Client: What is the target, and where is the site?

Consultant: It is a SnoaL-like protein from Nocardia. The modelled site is a largely nonpolar, alanine-rich helical surface and an adjoining loop.

Client: Here is the target sequence: MGQQHMSKTSEVDEIAAASMAVVDRHIAAMSTRDIDTIAADYSEDTVIITTLAPEPLIGKAAMKAFLATLMAAGAQELDTAAAPTFTRKEAVGEYVYLAFDLGNGRTATETYHIENDRVVFETATF

The starting binder is this antibody Fv: VH: QVQLVQSGAEVKKPGASVKVSCKASGYIFTDYGINWMRQAPGQGLEWMGWINSDSGKTTYADKFQGRVTFTLDTSISTAYMELSRLRSDDTAVYYCARNYLGGPGFPFYYWGQGTLVTVSS VL: DVVMTQSPLSLPVTLGQPASISCRSSQSLEIYNVASALHWYLQKPGQSPQLLIYLTELRKSGVPDRFSGSGSGTDFTLKISRVEAEDVGVYYCMQALSSPRTFGQGTKLEIK

Backbone model:
């Protein structure tokens, strides 16, 4: 009886820890500036909706093409030498929420949906 | 919804200057660059250059260097293109278009309606 | 400057039939070997250009799936699987790898 209730709560916490581990790996992958390393954290059918792109990015190929374009444009403010300070870094089940200051009063937010050790959906506002 | 609205048609004499405006709405103006193109009657499209809406830094195609000036008024979300020492072969429709970021790889997602500039003696 | 060459320049097509437009660049348009900075625009009669396809094969939101783009390096193709009346206009490819940005000459698609 009590094991069922604690099992469900404990299972949600374990899923959240696994979800956060994927995002931590992804944060480290971003600092490599290697497109294939960064893309490895995403599923083939991933969907990304971000203020950095004018259209939804449907699938890993689209995400890789857009990332290549950003890197070629020198939009390195998102990959600054100074590590970002997260104001929020939270996980609930398969969802991970990040918030951090961009400076000058702007706040960036990102939400990840993790399935099978991969990002299947991401939304980001910068 | 994103809109770029340009000033009306102009008729100019050779040697004069023209200033075309491009008023942006539906987005944060300083987040995106403005590109300028032109299209002579019956001809294809030609890129003239672009301006960073945040810094005001400009890039001009070599063909127009020394004759074209891009400026901004960020208080009214407006970009301007001024072309001086006009010649009859400057007769064209002039377009503004929103760039996502300055630099390689980005398309022009949103275009103004165009401004016809006619240069005739 | 990167020279963009389109063919054909005039393309009469029967309604419901496929159409194909070629674009060739004088230099490779690849970005990090994962994308090509090649975009397609349609200028309908009396209108400003509108984006159709970006980064070779990605459709802008709202563009019908009968439009597709392909290619890599220096050779690119826009295909329309079944031409409809609203597809009439001039199609331009544009390279966005280097300054100045350059357009192809345009391909005028007409219904015959």
């Amino acid at each position: 009886m009590g094991q069922q209730h604690m099992s469900k709560t404990s299972e949600v916490d374990e899923i959240a820890a696994a979800s956060m581990a994927v995002v931590d790996r992804h944060i480290a992958a971003m600092s490599t500036r290697d497109i294939d390393t960064i893309a490895a954290d995403y599923s083939e059918d991933t969907v990304i909706i971000t203020t950095l792109a004018p259209e939804p990015l449907i699938g890993k190929a689209a995400m890789k093409a857009f990332l290549a374009t950003l890197m070629a444009a020198g939009a390195q403010e998102l990959d600054t030498a100074a590590a970002p300070t997260f104001t929020r870094k939270e996980a609930v089940g398969e969802y991970v929420y990040l918030a951090f200051d961009l400076g000058n009063g702007r706040t960036a937010t990102e939400t990840y949906h993790i399935e099978n050790d991969r990002v299947v959906f991401e939304t980001a506002t910068f | 919804q994103v809109q770029l609205v340009q000033s009306g048609a102009e008729v100019k004499k050779p040697g004069a200057s023209v200033k075309v405006s491009c008023k942006a709405s539906g987005y944060i103006f300083t987040d995106y660059g403005i590109n300028w193109m032109r299209q002579a009657p019956g001809q294809g499209l030609e890129w003239m250059g672009w301006i960073n809406s945040d810094s005001g830094k400009t890039t001009y195609a070599d063909k127009f260097q020394g004759r074209v000036t891009f400026t901004l008024d960020t208080s009214i979300s407006t970009a301007y293109m001024e072309l001086s020492r006009l010649r009859s072969d400057d007769t064209a429709v002039y377009y503004c278009a929103r760039n996502y970021l300055g630099g390689p790889g980005f398309p022009f997602y949103y275009w103004g309606q165009g401004t016809l500039v006619t240069v005739s003696s | 400057d990167v020279v963009m060459t389109q063919s054909p320049l005039s393309l009469p097509v029967t309604l419901g039939q496929p159409a194909s437009i070629s674009c060739r660049s004088s230099q490779s348009l690849e970005i990090y070997n994962v994308a090509s900075a090649l975009h397609w625009y349609l200028q309908k009669p009396g209108q400003s250009p509108q984006l159709l396809i970006y980064l070779t094969e990605l459709r802008k939101s709202g563009v019908p799936d009968r439009f597709s783009g392909s290619g890599s390096g220096t050779d690119f193709t826009l295909k329309i699987s079944r031409v409809e009346a609203e597809d009439v206009g001039v199609y331009y490819c544009m390279q966005a790898l280097s300054s100045p940005r350059t357009f192809g000459q345009g391909t005028k698609l007409e219904i015959k």

How are its variants judged?

Consultant: Each design is compared with the reference, the best design so far. All structures and outcomes here come from computation, and none from measurement. Residues are numbered sequentially along each chain, not by an antibody scheme.

Client: What does heavy-chain Gly103 to Ala do?

Consultant: Predicted affinity is about unchanged. In this CDR-H3 position, glycine only grazes target Ala73. The added methyl group rests against it, but without a clear benefit, so the starting design remains the reference.

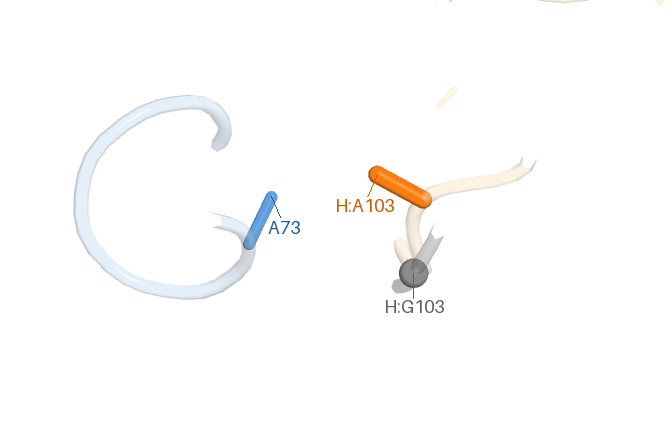
Heavy-chain Gly103 to Ala beside target Ala73, with the old side chain gray, the new one orange and target residues blue. Dashes in these pictures mark polar contacts in a single prediction; some don't hold up in repeat predictions, and the text doesn't count them.

Client: And heavy-chain Gly103 to Leu?

Consultant: It is expected to bind about as well as the reference. Leucine also meets target Ala73, while heavy-chain Tyr100 gains contact with target Leu70 and loses its hydrogen bond to the backbone of target Thr51. These changes may offset each other.

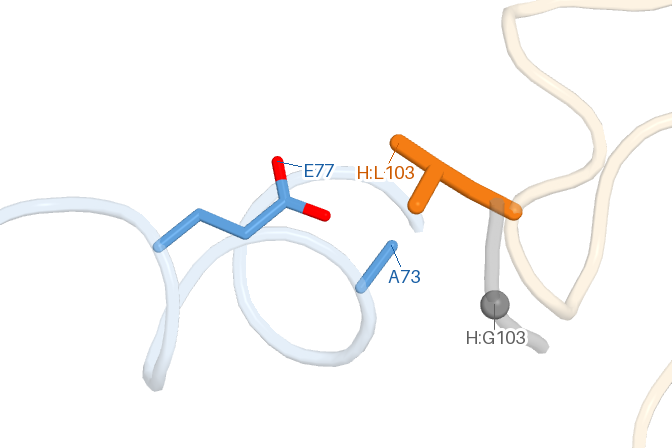
Heavy-chain Gly103 to Leu, with target Ala73 and Glu77.

Client: What about light-chain Ser61 to Phe?

Consultant: The mutation is predicted to be harmless, with no real gain. This CDR-L2 residue hydrogen-bonds to target Glu55 through its backbone, so phenylalanine can keep the bond. Its ring also leans on Glu55, while heavy-chain Tyr100 loses its bond to target Thr51.

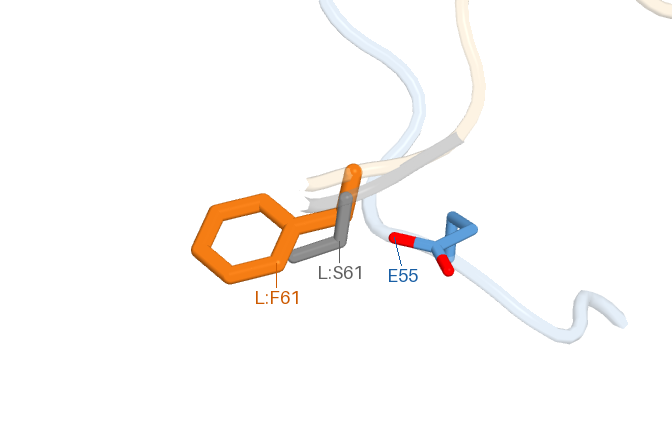
Light-chain Ser61 to Phe, with target Glu55.

Client: How does light-chain Leu58 to Val fare?

Consultant: Predicted affinity decreases. Leucine in CDR-L2 lies against target Ala62, and the shorter valine may not reach so small a partner. That is an inference, because this design has no reliably modelled complex.

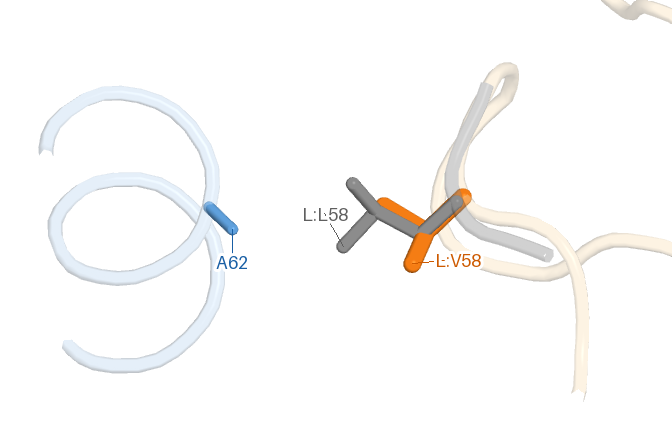
Light-chain Leu58 to Val, with target Ala62.

Client: And light-chain Leu58 to Met?

Consultant: Predicted binding holds steady. Methionine preserves the contact with target Ala62, which suggests that another nonpolar side chain with enough reach can stand in for leucine.

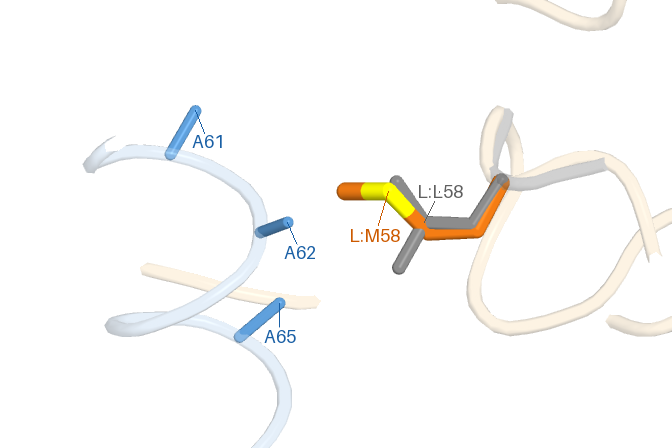
Light-chain Leu58 to Met, with target Ala61, Ala62 and Ala65.

Client: What if heavy-chain Gly102 to Asn, light-chain Ile31 to Met and light-chain Leu58 to Asn come together?

Consultant: That design is a poorer predicted binder, and its placement on the target is uncertain. In the reference, Gly102 has no steady partner, Ile31 meets target Ala68, and Leu58 meets target Ala62. A short, polar asparagine at 58 could spoil that nonpolar contact, but no single mutation can be blamed.

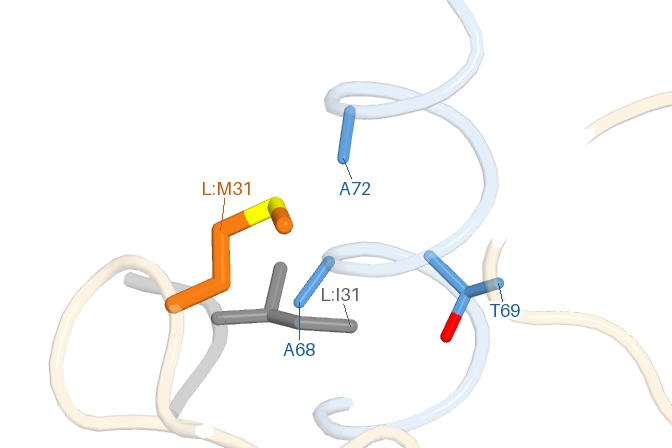
Light-chain Ile31 to Met, overlaid on the reference pose, with target Ala68, Thr69 and Ala72.

Client: What about light-chain Ile31 to Asn alone?

Consultant: It is predicted to bind more weakly. Isoleucine in CDR-L1 covers the methyl group of target Ala68, a job that probably suits a polar amide poorly. No dependable pose shows what the asparagine does instead.

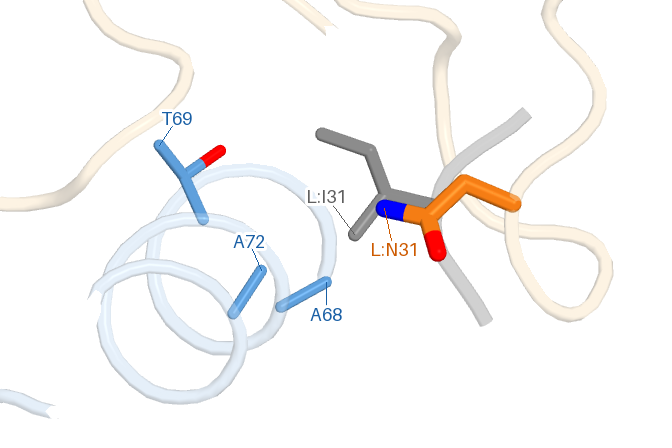
Light-chain Ile31 to Asn, overlaid on the reference pose, with target Ala68, Thr69 and Ala72.

Client: What happens with heavy-chain Pro104 to Gly?

Consultant: Predicted affinity stays about level. Proline sits against target Ala72, whereas glycine only brushes target Thr69 and Ala73, so the ring appears dispensable. The reference is still the starting design.

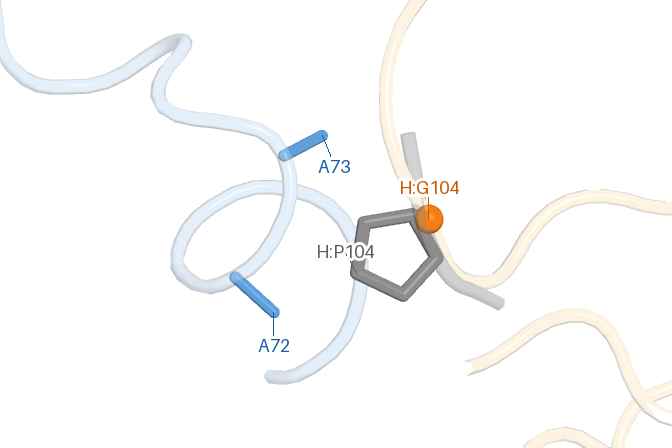
Heavy-chain Pro104 to Gly, with target Ala72 and Ala73.

Client: And light-chain Glu57 to Phe?

Consultant: Predicted affinity increases. Glutamate has no lasting contact, but phenylalanine lies against target Ala61 and Ala65, a helical turn apart. Their methyl groups plausibly suit an aromatic ring better than a charge. Although heavy-chain Tyr100 loses its bond to target Thr51, this design becomes the reference.

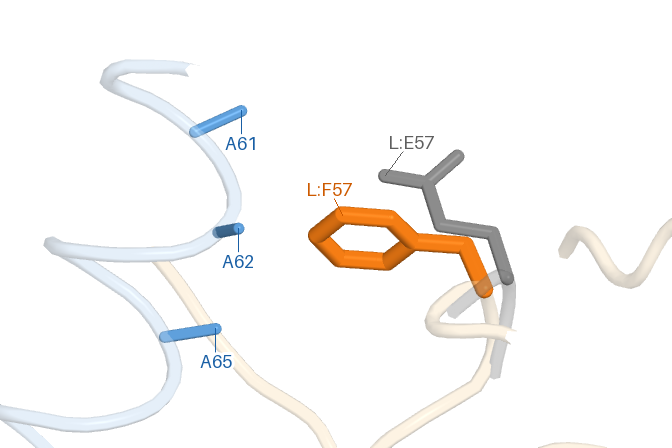
Light-chain Glu57 to Phe, with target Ala61, Ala62 and Ala65.

Client: What does heavy-chain Gly102 to Asp do?

Consultant: It is predicted to be helpful, and joins Phe57 in the reference. Glycine skims target Ala73, while aspartate has no steady partner, so its own contacts do not explain the result. Elsewhere, heavy-chain Leu101 gains contact with target Phe66 and light-chain Tyr54 gains a hydrogen bond to target Glu55, while heavy-chain Asp31 loses its salt bridge with target Arg106. Replacing a flexible glycine may settle CDR-H3 differently.

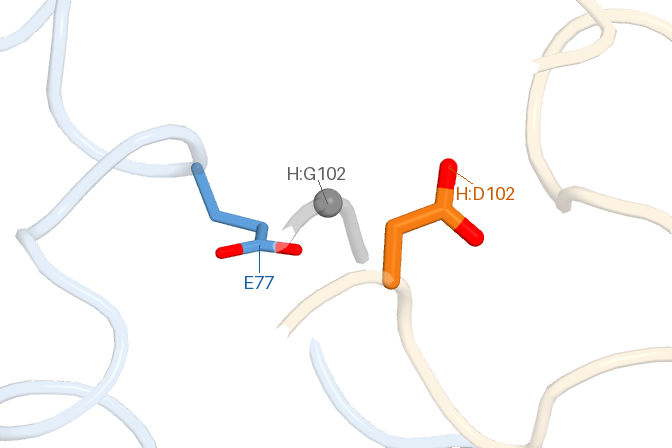
Heavy-chain Gly102 to Asp, with target Glu77.

Client: How about combining heavy-chain Leu101 to Ile, heavy-chain Gly103 to Leu and light-chain Leu58 to Ile?

Consultant: This design is predicted to bind more tightly, and all three mutations are carried forward. Leu101 meets target Pro54 and Phe66, whereas Ile101 keeps only Phe66. Leu103 presses against target Ala73, which glycine hardly reaches, and heavy-chain Pro104 gives up its contact there. Ile58 retains target Ala62, so branching near the backbone is unlikely to be valine's whole problem. Light-chain Phe57 now also reaches Ala62, and light-chain Tyr54 rests against target Glu55.

The nonpolar surfaces may fit better overall, but the credit cannot be divided. Leu103 alone makes little predicted difference in the starting design.

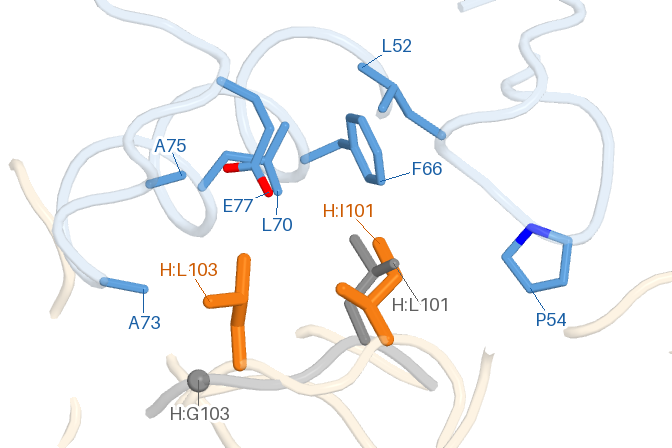
Heavy-chain Leu101 to Ile and Gly103 to Leu, with target residues including Pro54, Phe66, Leu70 and Ala73.

Client: What about heavy-chain Tyr100 to Glu?

Consultant: It is expected to be a weaker binder, so tyrosine stays. The ring spans target Pro54 and Phe66, while glutamate keeps only Pro54. Heavy-chain Tyr109 also loses its hydrogen bond and packing with target Glu55. New contacts from heavy-chain Pro104 to target Ala73 and light-chain Leu55 to target Phe66 apparently do not compensate. A negative charge probably sits poorly on this nonpolar patch near Glu55.

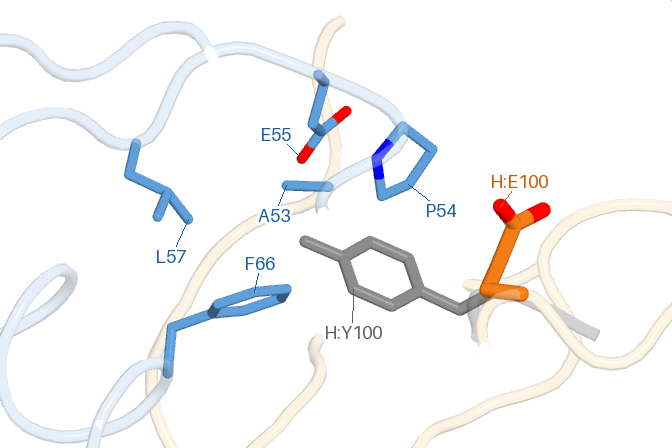
Heavy-chain Tyr100 to Glu, with target residues including Pro54, Glu55 and Phe66.

Client: And light-chain Ser61 to Ile?

Consultant: The mutation is predicted to be neutral, and is not kept. Like phenylalanine, isoleucine retains the backbone hydrogen bond and adds packing against target Glu55. The side chain seems to matter little here.

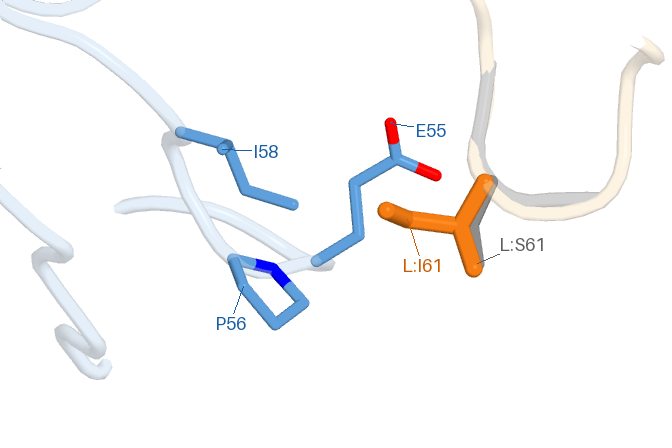
Light-chain Ser61 to Ile, with target Glu55, Pro56 and Ile58.

Client: How does heavy-chain Arg98 to Ser compare?

Consultant: It is a comparable predicted binder, so the reference stands. Arginine only grazes target Pro54, and serine makes no steady contact. Heavy-chain Tyr100 leaves target Phe66 for Leu52, Ala53 and a hydrogen bond to the Thr51 backbone, while heavy-chain Tyr109 lets go of target Glu55. The exchange appears roughly even.

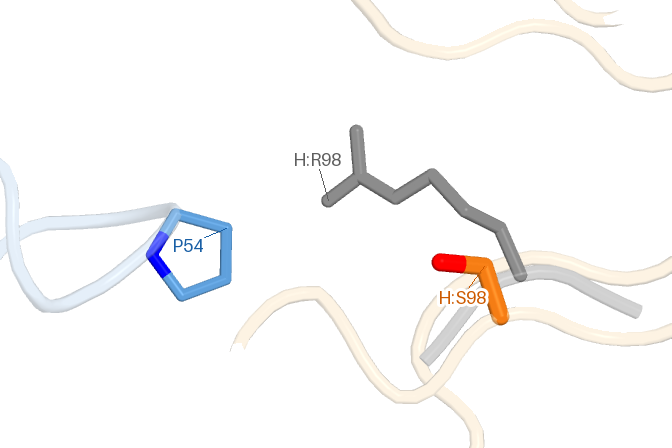
Heavy-chain Arg98 to Ser, with target Pro54.

Client: And heavy-chain Ile101 to Val?

Consultant: Predicted affinity is much the same, and isoleucine stays. It rests against target Phe66, whereas the smaller valine only skims target Leu52, Pro54 and Phe66. Close packing from this position therefore seems optional.

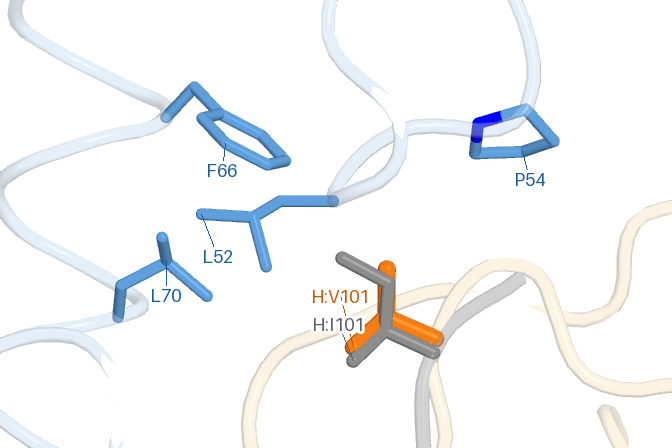
Heavy-chain Ile101 to Val, with target Leu52, Pro54, Phe66 and Leu70.

Client: Which design ranks highest overall?

Consultant: The one with heavy-chain Ile101, Asp102 and Leu103, plus light-chain Phe57 and Ile58. It is a far better predicted binder than the start, with a confidently modelled interface. Its sequence is: VH: QVQLVQSGAEVKKPGASVKVSCKASGYIFTDYGINWMRQAPGQGLEWMGWINSDSGKTTYADKFQGRVTFTLDTSISTAYMELSRLRSDDTAVYYCARNYIDLPGFPFYYWGQGTLVTVSS VL: DVVMTQSPLSLPVTLGQPASISCRSSQSLEIYNVASALHWYLQKPGQSPQLLIYLTFIRKSGVPDRFSGSGSGTDFTLKISRVEAEDVGVYYCMQALSSPRTFGQGTKLEIK

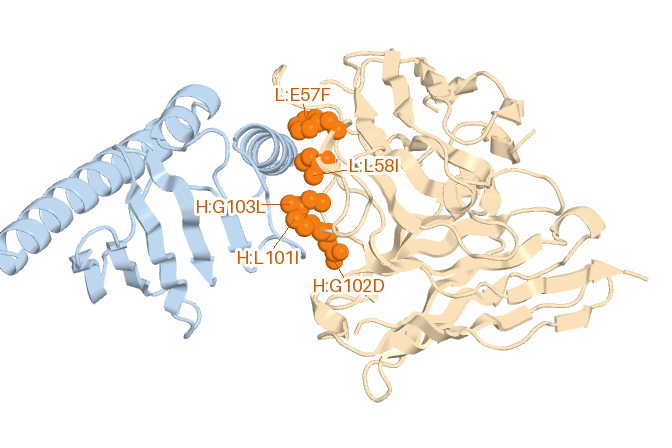
The whole final complex, with the target pale blue, the binder pale orange and side chains that differ from the start as orange spheres.

Client: So what does this target want from a binder?

Consultant: The predictions favor nonpolar cover for its helical alanines. On the light chain, that means an aromatic ring at 57 over target Ala61, Ala62 and Ala65, leucine, methionine or isoleucine at 58, and isoleucine at 31 against target Ala68. On the heavy chain, they favor tyrosine at 100 across target Pro54 and Phe66, and aspartate over glycine at 102, perhaps for loop shape.

Heavy-chain Phe106 and light-chain Tyr32 add broad aromatic packing, while heavy-chain Tyr109 and light-chain Tyr54 hydrogen-bond to target Glu55, though no mutation tests these residues. Heavy-chain positions 98, 101, 103 and 104 and light-chain position 61 tolerate the replacements tried. The predictions argue against glutamate at heavy-chain 100, asparagine at light-chain 31, and a side chain as short as valine at light-chain 58.